Client: Here are a BrnT family toxin from Paracoccaceae and a nanobody designed against it.

Target: MKFEYDPDKSAANREKHGIDFDEAQALWDDPYLIEAPAKVTDEPRFLAVGMIGARHWTAVYTHRSDRVRIISVRRARKQEIDHYEGD

Starting design: QVQLVESGGGLVQPGGSLRLSCAASGFTVSRAFMNWYRQVPGQGLEWVTSITRRGLPYYADSVKGRFTVSRDNPKSTVSLQMNSLKPEDTGVYYCMAETTDGGLSLHWGQGTQVTVSS

Modelled complex:
Amino acid sequence: MKFEYDPDKSAANREKHGIDFDEAQALWDDPYLIEAPAKVTDEPRFLAVGMIGARHWTAVYTHRSDRVRIISVRRARKQEIDHYEGD
Amino acid sequence: QVQLVESGGGLVQPGGSLRLSCAASGFTVSRAFMNWYRQVPGQGLEWVTSITRRGLPYYADSVKGRFTVSRDNPKSTVSLQMNSLKPEDTGVYYCMAETTDGGLSLHWGQGTQVTVSS
Repeated sequence: MKFEYDPDKSAANREKHGIDFDEAQALWDDPYLIEAPAKVTDEPRFLAVGMIGARHWTAVYTHRSDRVRIISVRRARKQEIDHYEGD
Repeated sequence: QVQLVESGGGLVQPGGSLRLSCAASGFTVSRAFMNWYRQVPGQGLEWVTSITRRGLPYYADSVKGRFTVSRDNPKSTVSLQMNSLKPEDTGVYYCMAETTDGGLSLHWGQGTQVTVSS
């Protein structure tokens, strides 16, 4: 299994942002996915910006051994979309 | 087949320097999110530094200003320059690649030992 997450946070994310963490895994199928830093200390968190269908999403995640832990997912912001598209 | 091989570890005195190298094969290193982790004696695996596909580095607070990560895409290598080493930096250093060709994959090297001791 390549992903892990807190099921309660996944359900809350779907209610708030319209996507749960099972659906969000498709973001890592985007061959143009980009990474960016998240504001963290010694435990790294990263942003992954990419597309699922026609929409851009931003996931906050971290590495746990051989898995990606998904922390939150939201629609990508304008600046993130511009970075993804190369503007 | 993806392979990561770390090298450059060794025994060094406090305040010394080492340069680790991670040789990658079986994937396009310029398109991978590259990471360094370390296994510290008596502790779990600890993140040290990362360098994005675009070459943007991040550092754990404990190594900022002392360590520098870089990539050499023509040679398919990632390097970790470690300066002002402390005994607390002792551990096995692992290179890890996050690749997305054909979906998410995390690939780990075998590790290289770094020992900082007087």

How does the nanobody sit?

Consultant: Every structure and outcome here is a computed prediction, with no assay behind it. Numbering is sequential along each chain rather than by an antibody scheme.

The binder's CDR2 lies along the target strand carrying E35, A36 and P37, with binder R53 salt-bridged to E35. Binder F33, in CDR1, and the framework's W47 cover target F46, while binder Y37 hydrogen-bonds to target H63. In CDR3, E98 hydrogen-bonds to target Y61 and H63, L104 rests against target K2, F3, W28 and V68, and L106 meets target H63, D66 and R67.

Client: What does the binder swap G103→F do in CDR3?

Consultant: Predicted affinity falls. G103 only grazes target W28 and D29, and with phenylalanine there the binder has no reliable pose. The loop may need glycine's flexibility or lack room for a ring. The starting sequence remains the working design.

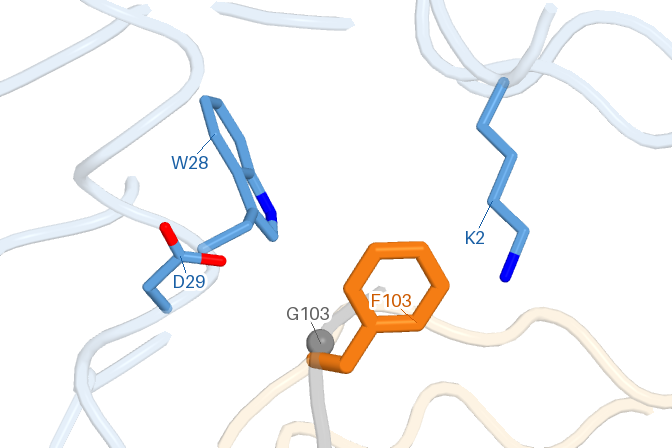
G103→F near target K2, W28 and D29, with the old side chain gray, the new one orange and target residues blue. In every panel, a dashed line is a polar contact in that particular model; only those that persist from model to model count as bonds in the text.

Client: And R31→I together with N35→Y, both in CDR1?

Consultant: The calculation strongly disfavors this mutant. R31 has no lasting target contact, N35 just brushes target F46 and H63, and the mutant cannot be placed with confidence. Tyrosine might crowd that spot, but the two swaps cannot be judged separately.

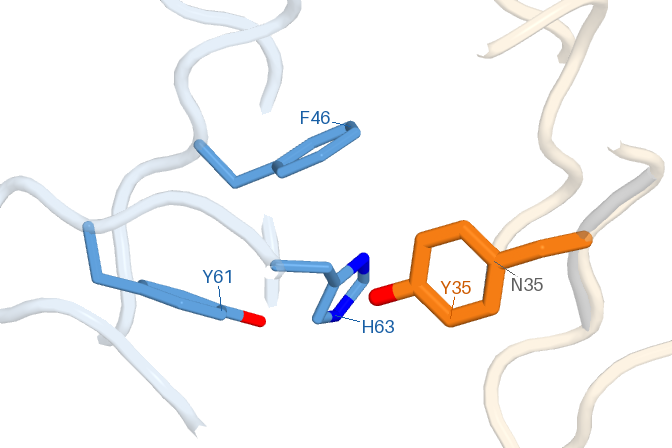
N35→Y, overlaid on the earlier pose, with target F46, Y61 and H63.

Client: What about L56→F in CDR2?

Consultant: The modelled interface improves. L56 has no steady partner, whereas F56 packs against H83 in a target helix. A broad aromatic ring plausibly reaches a histidine that leucine misses. F56 joins the working design.

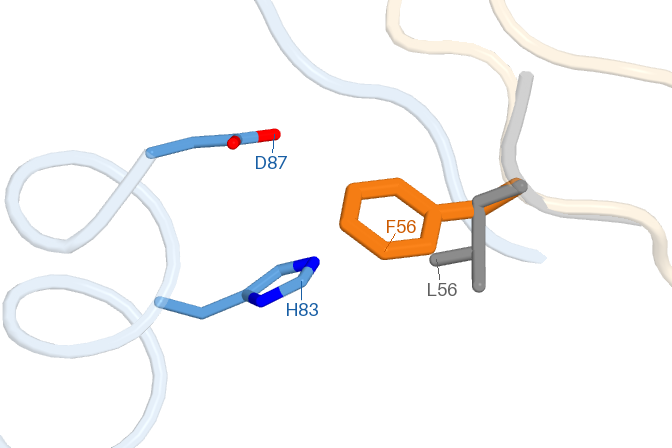
L56→F beside target H83 and D87, with the old binder overlaid on the new pose.

Client: How does its neighbor fare with P57→L?

Consultant: Predicted binding is stronger, so L57 is carried forward too. Neither proline nor leucine holds a contact with the target, but binder R54 now leans on target Y32. Removing proline's backbone constraint may let CDR2 settle differently, which would make the benefit indirect.

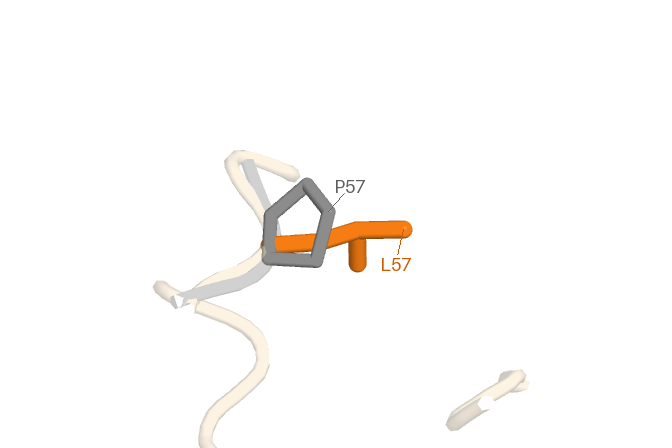
P57→L, with no target residue close enough to be drawn.

Client: What happens with E98→L in CDR3?

Consultant: The modelled interface deteriorates. In the working design, E98 hydrogen-bonds to target W28, Y61 and H63, although it sits near the like charge of target E35. Leucine makes none of those bonds and packs on target V68 instead. Binder F33, T100 and L106 also lose their respective contacts with target H63, W28 and R67. The hydrogen bonds seem worth more than relief from the repulsion.

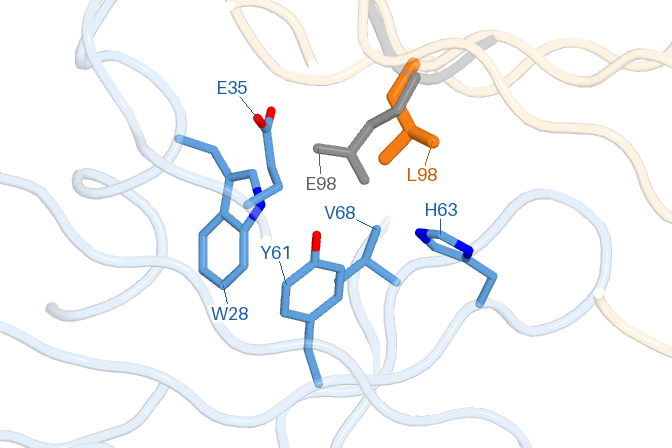
E98→L among target W28, E35, Y61, H63 and V68.

Client: And T52→H in CDR2?

Consultant: Predicted affinity holds about level. T52 simply packs on target E35. Histidine packs on target I34 as well, and hydrogen-bonds to E35 and to the backbone of L33 and E35. Binder R53 regains a bond to the target's L33 backbone but loses its packing and backbone bond with E35, and binder F33 leaves target H63. Gains and losses appear to cancel, and the working design keeps T52.

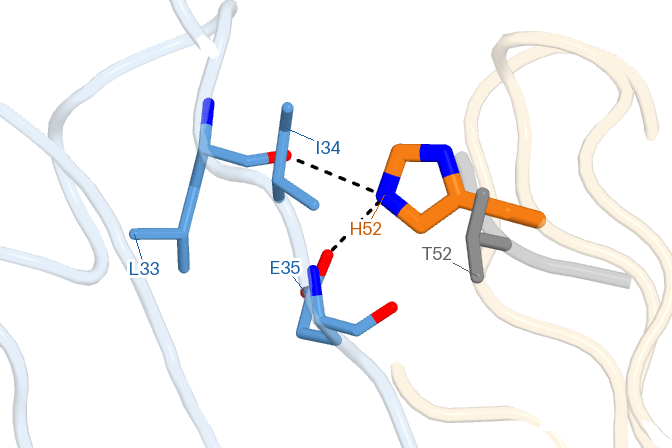
T52→H alongside target L33, I34 and E35.

Client: Does Y58→F, in the same loop, matter?

Consultant: The calculation has no real preference. Either ring lies against target A36 and P37, suggesting that the ring does the work and the hydroxyl adds little. Y58 stays.

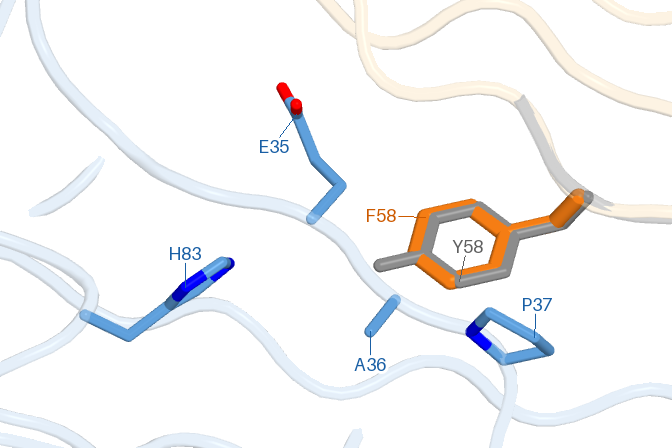
Y58→F with target E35, A36, P37 and H83.

Client: What about R54→N, also in CDR2?

Consultant: Predicted binding is weaker. R54 hydrogen-bonds to the backbone of target Y32 and Y84 and packs against Y32 and I34, while asparagine only skims I34. Arginine's length probably lets it reach backbone carbonyls that a short amide cannot.

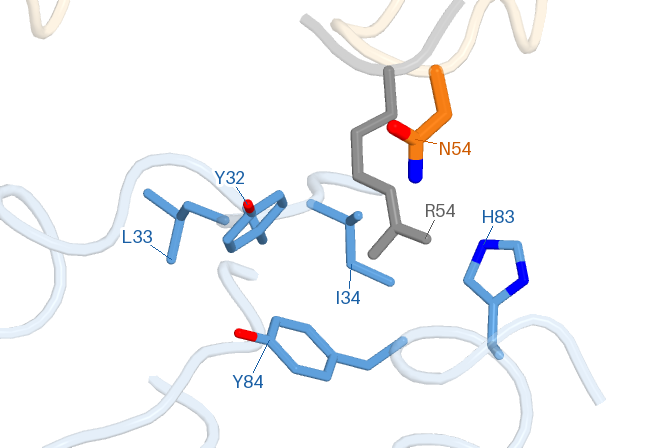
R54→N near target Y32, L33, I34, H83 and Y84.

Client: In CDR3, how does L104→I fare?

Consultant: The modelled interface is about as good as before. Isoleucine covers the same target residues, K2, F3, W28 and V68, and binder F56 picks up target I34. This largely hydrophobic patch seems to accept either branching pattern. The working design retains leucine.

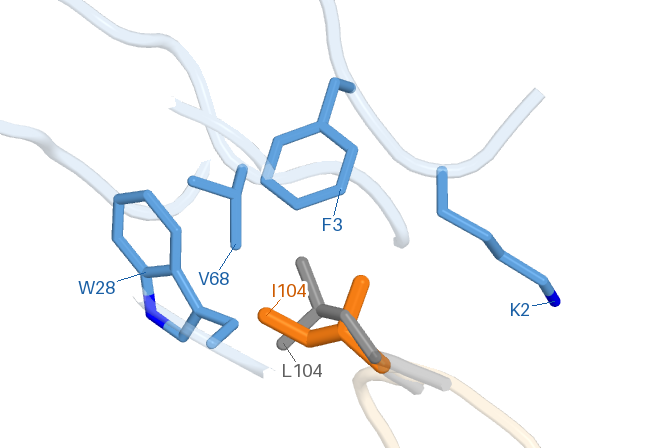
L104→I against target K2, F3, W28 and V68.

Client: And T52→R?

Consultant: Predicted affinity falls sharply. Threonine's packing on target E35 gives way to a complex with no dependable pose. Arginine next to glutamate sounds attractive, but since threonine and histidine are both accommodated, it may simply be too long for this site.

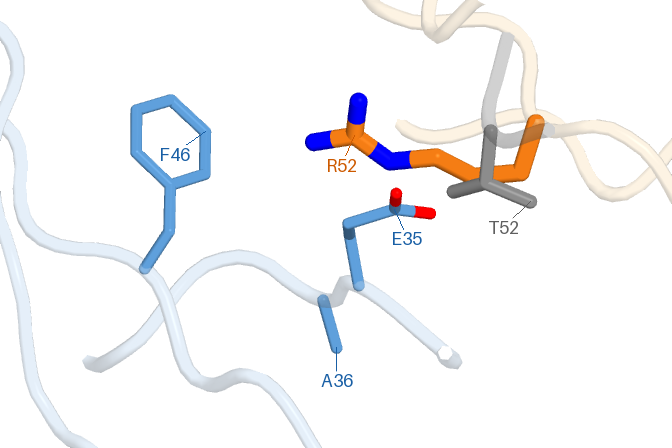
T52→R, overlaid on the earlier pose, with target E35, A36 and F46.

Client: What does E98→M do?

Consultant: It is disfavored by the calculation. Methionine packs against target Y61 and H63 but replaces none of glutamate's hydrogen bonds. Binder F33 also loses target H63, and binder R53 its backbone bond to target E35. As with leucine, nonpolar contact seems a poor substitute where target side chains offer hydrogen-bond donors.

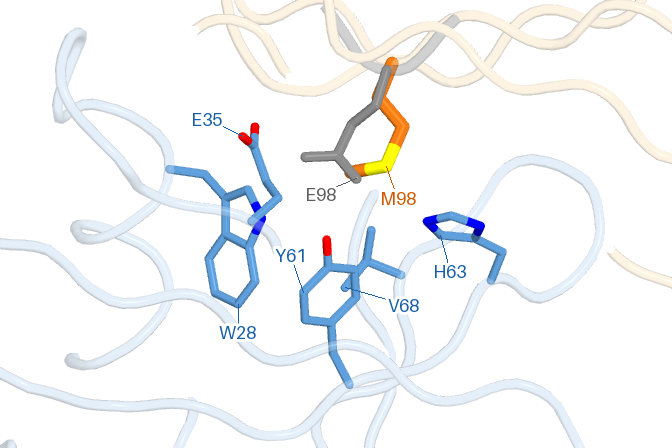
E98→M among target W28, E35, Y61, H63 and V68.

Client: And L104→P?

Consultant: The modelled interface deteriorates. Proline keeps target F3, W28 and V68 but no longer reaches K2, and binder T100 comes off target W28. Its short, rigid ring probably covers the patch less fully than leucine or isoleucine and may bend the loop.

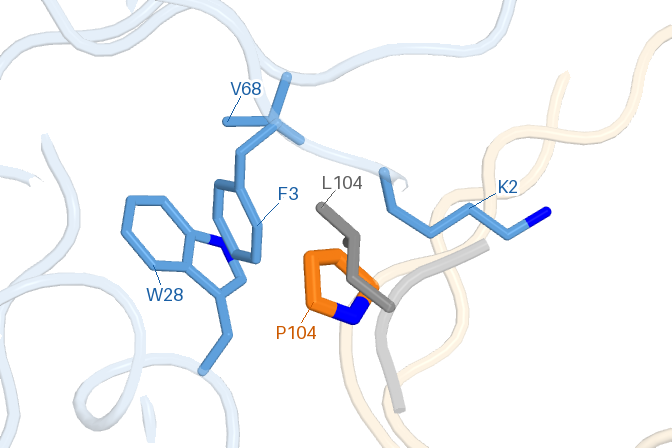
L104→P against target K2, F3, W28 and V68.

Client: What about T52→H combined with T99→I in CDR3?

Consultant: Predicted affinity rises, and both swaps enter the working design. H52 again binds along target L33, I34 and E35, with the same trade-offs at binder R53 and F33. Neither threonine nor isoleucine at 99 has a steady target contact, yet binder E98 now packs on target E35, and the backbone of binder L104 hydrogen-bonds to target K2.

Since H52 alone makes no clear difference, I99 seems to matter, perhaps by shaping CDR3. Whether it would help without H52 is unknown.

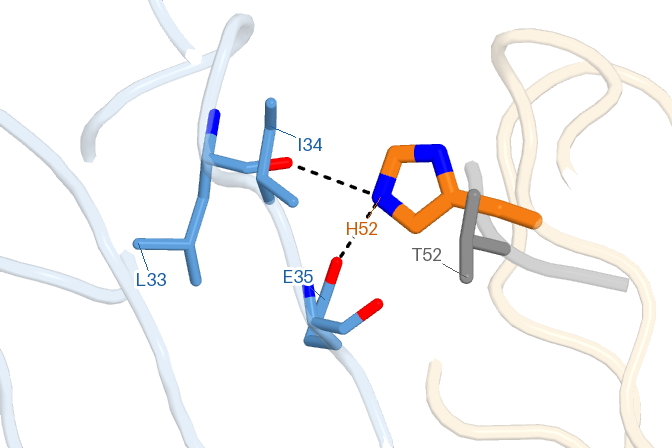
T52→H in the double mutant, alongside target L33, I34 and E35.

Client: How does N35→W fare in CDR1?

Consultant: Predicted binding is much weaker. Asparagine only lightly touches target F46 and H63, but with tryptophan no trustworthy pose emerges. The earlier mutant containing Y35 behaves similarly, so light contact here may not mean there is space for a large ring.

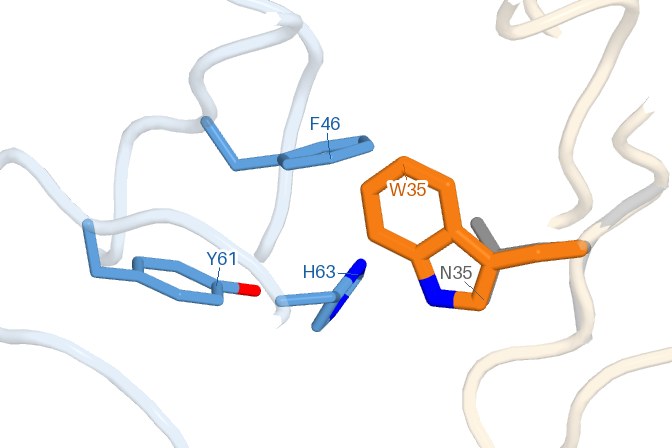
N35→W, overlaid on the earlier pose, with target F46, Y61 and H63.

Client: And L106→K in CDR3?

Consultant: The calculation disfavors it heavily. L106 nestles against target H63, D66, R67 and V68, and the lysine mutant has no convincing placement. Despite the nearby aspartate, burying a positive charge close to target R67 is probably costly.

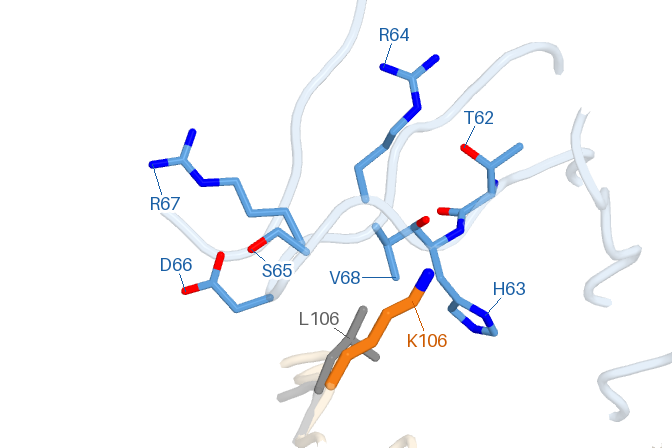
L106→K, overlaid on the earlier pose, with the target stretch from T62 to V68.

Client: What does F33→Y do in CDR1?

Consultant: The modelled interface deteriorates badly. Phenylalanine packs on target E35 and F46, while tyrosine keeps only E35. The added hydroxyl may find neither room nor a partner, pushing the ring off F46. The same difference between these two rings hardly matters at binder position 58.

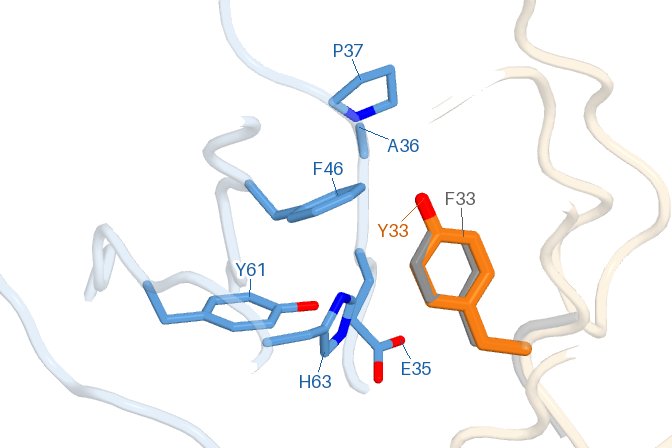
F33→Y with target E35, A36, P37, F46, Y61 and H63.

Client: And L104→Y?

Consultant: Predicted affinity drops steeply. Tyrosine preserves the backbone bond to target K2 and still touches F3, W28 and V68, but loses the packing on K2. Binder T100 also parts from target W28, and binder L106 from target V68. The larger ring may be propping CDR3 away from the surface.

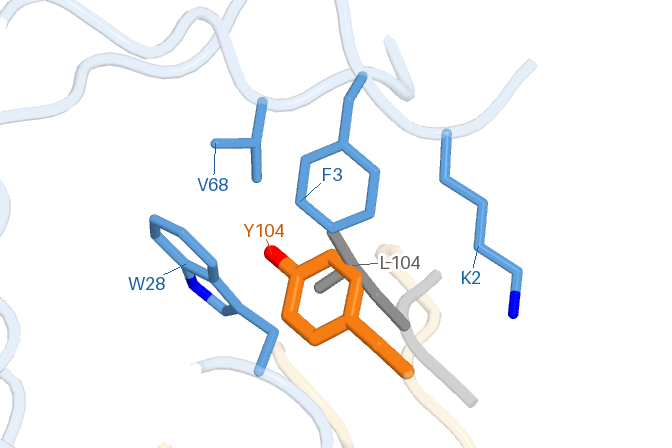
L104→Y against target K2, F3, W28 and V68.

Client: What about L106→V?

Consultant: Predicted binding is essentially unchanged. Valine keeps target H63 and D66 but lets go of R67 and V68. Binder T100 loses target W28, while binder Y37 gains target P44. Set beside lysine, this suggests that being nonpolar matters more here than exact size. L106 stays.

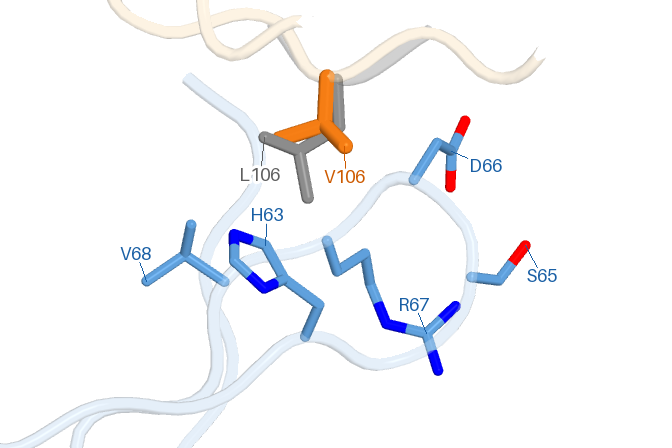
L106→V with target H63, S65, D66, R67 and V68.

Client: And S50→T in CDR2?

Consultant: This mutant is strongly disfavored by the calculation. Serine makes only glancing contact with target F46, and threonine leaves the pose uncertain. An extra methyl group might crowd the site, but the contacts do not explain so large an effect.

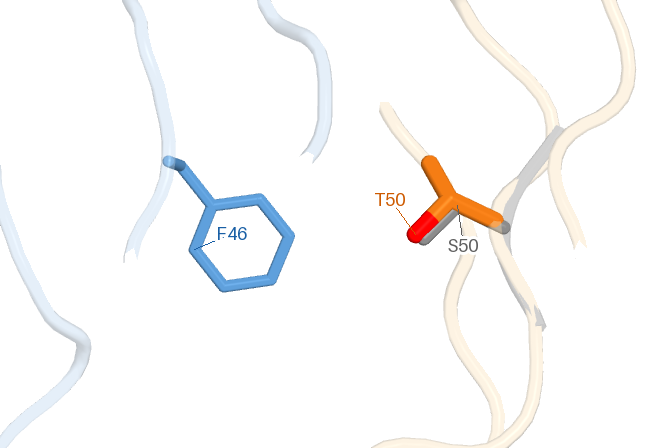
S50→T, overlaid on the earlier pose, with target F46.

Client: Which design comes out best overall?

Consultant: The working design with T52→H, L56→F, P57→L and T99→I. Its predicted binding is much stronger than the starting design's, and its interface is modelled with confidence.

Final design: QVQLVESGGGLVQPGGSLRLSCAASGFTVSRAFMNWYRQVPGQGLEWVTSIHRRGFLYYADSVKGRFTVSRDNPKSTVSLQMNSLKPEDTGVYYCMAEITDGGLSLHWGQGTQVTVSS

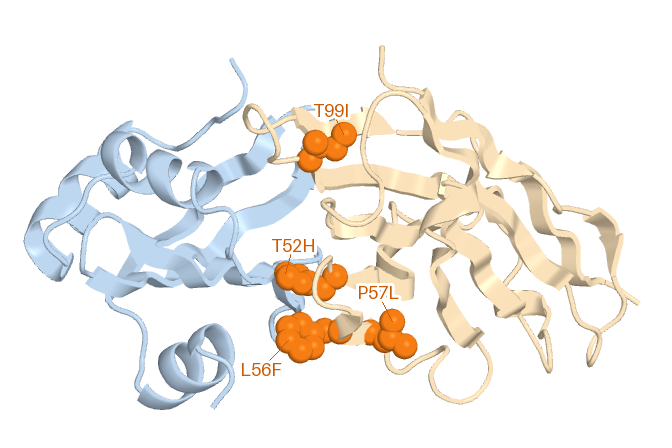
The whole final complex, with the target pale blue, the binder pale orange and side chains that differ from the start as orange spheres.

Client: So what does this target want from a binder?

Consultant: Along the target's Y32 to P37 stretch, the predictions favor hydrogen bonds to the backbone, supplied by binder H52, R53 and the long R54, with R53 also pairing with target E35. They favor aromatic rings nearby: binder F56 against target H83, and tyrosine or phenylalanine at 58 over target A36 and P37.

Around target F46, they favor phenylalanine at binder 33, alongside W47, with the small N35 and S50 left alone. Target W28, Y61 and H63 are best met by a hydrogen-bond acceptor, binder E98, despite the nearby negative charge. Leucine or isoleucine at binder 104 suits the patch of target K2, F3, W28 and V68, and leucine or valine at 106 suits the area by target H63 and D66. Away from direct contact, the predictions favor binder L57 and, in the company of H52, I99.

On the binder, they argue against extra bulk at 35, 50 and 103, tyrosine at 33, arginine at 52, asparagine at 54, nonpolar replacements at 98, proline or tyrosine at 104, and lysine at 106.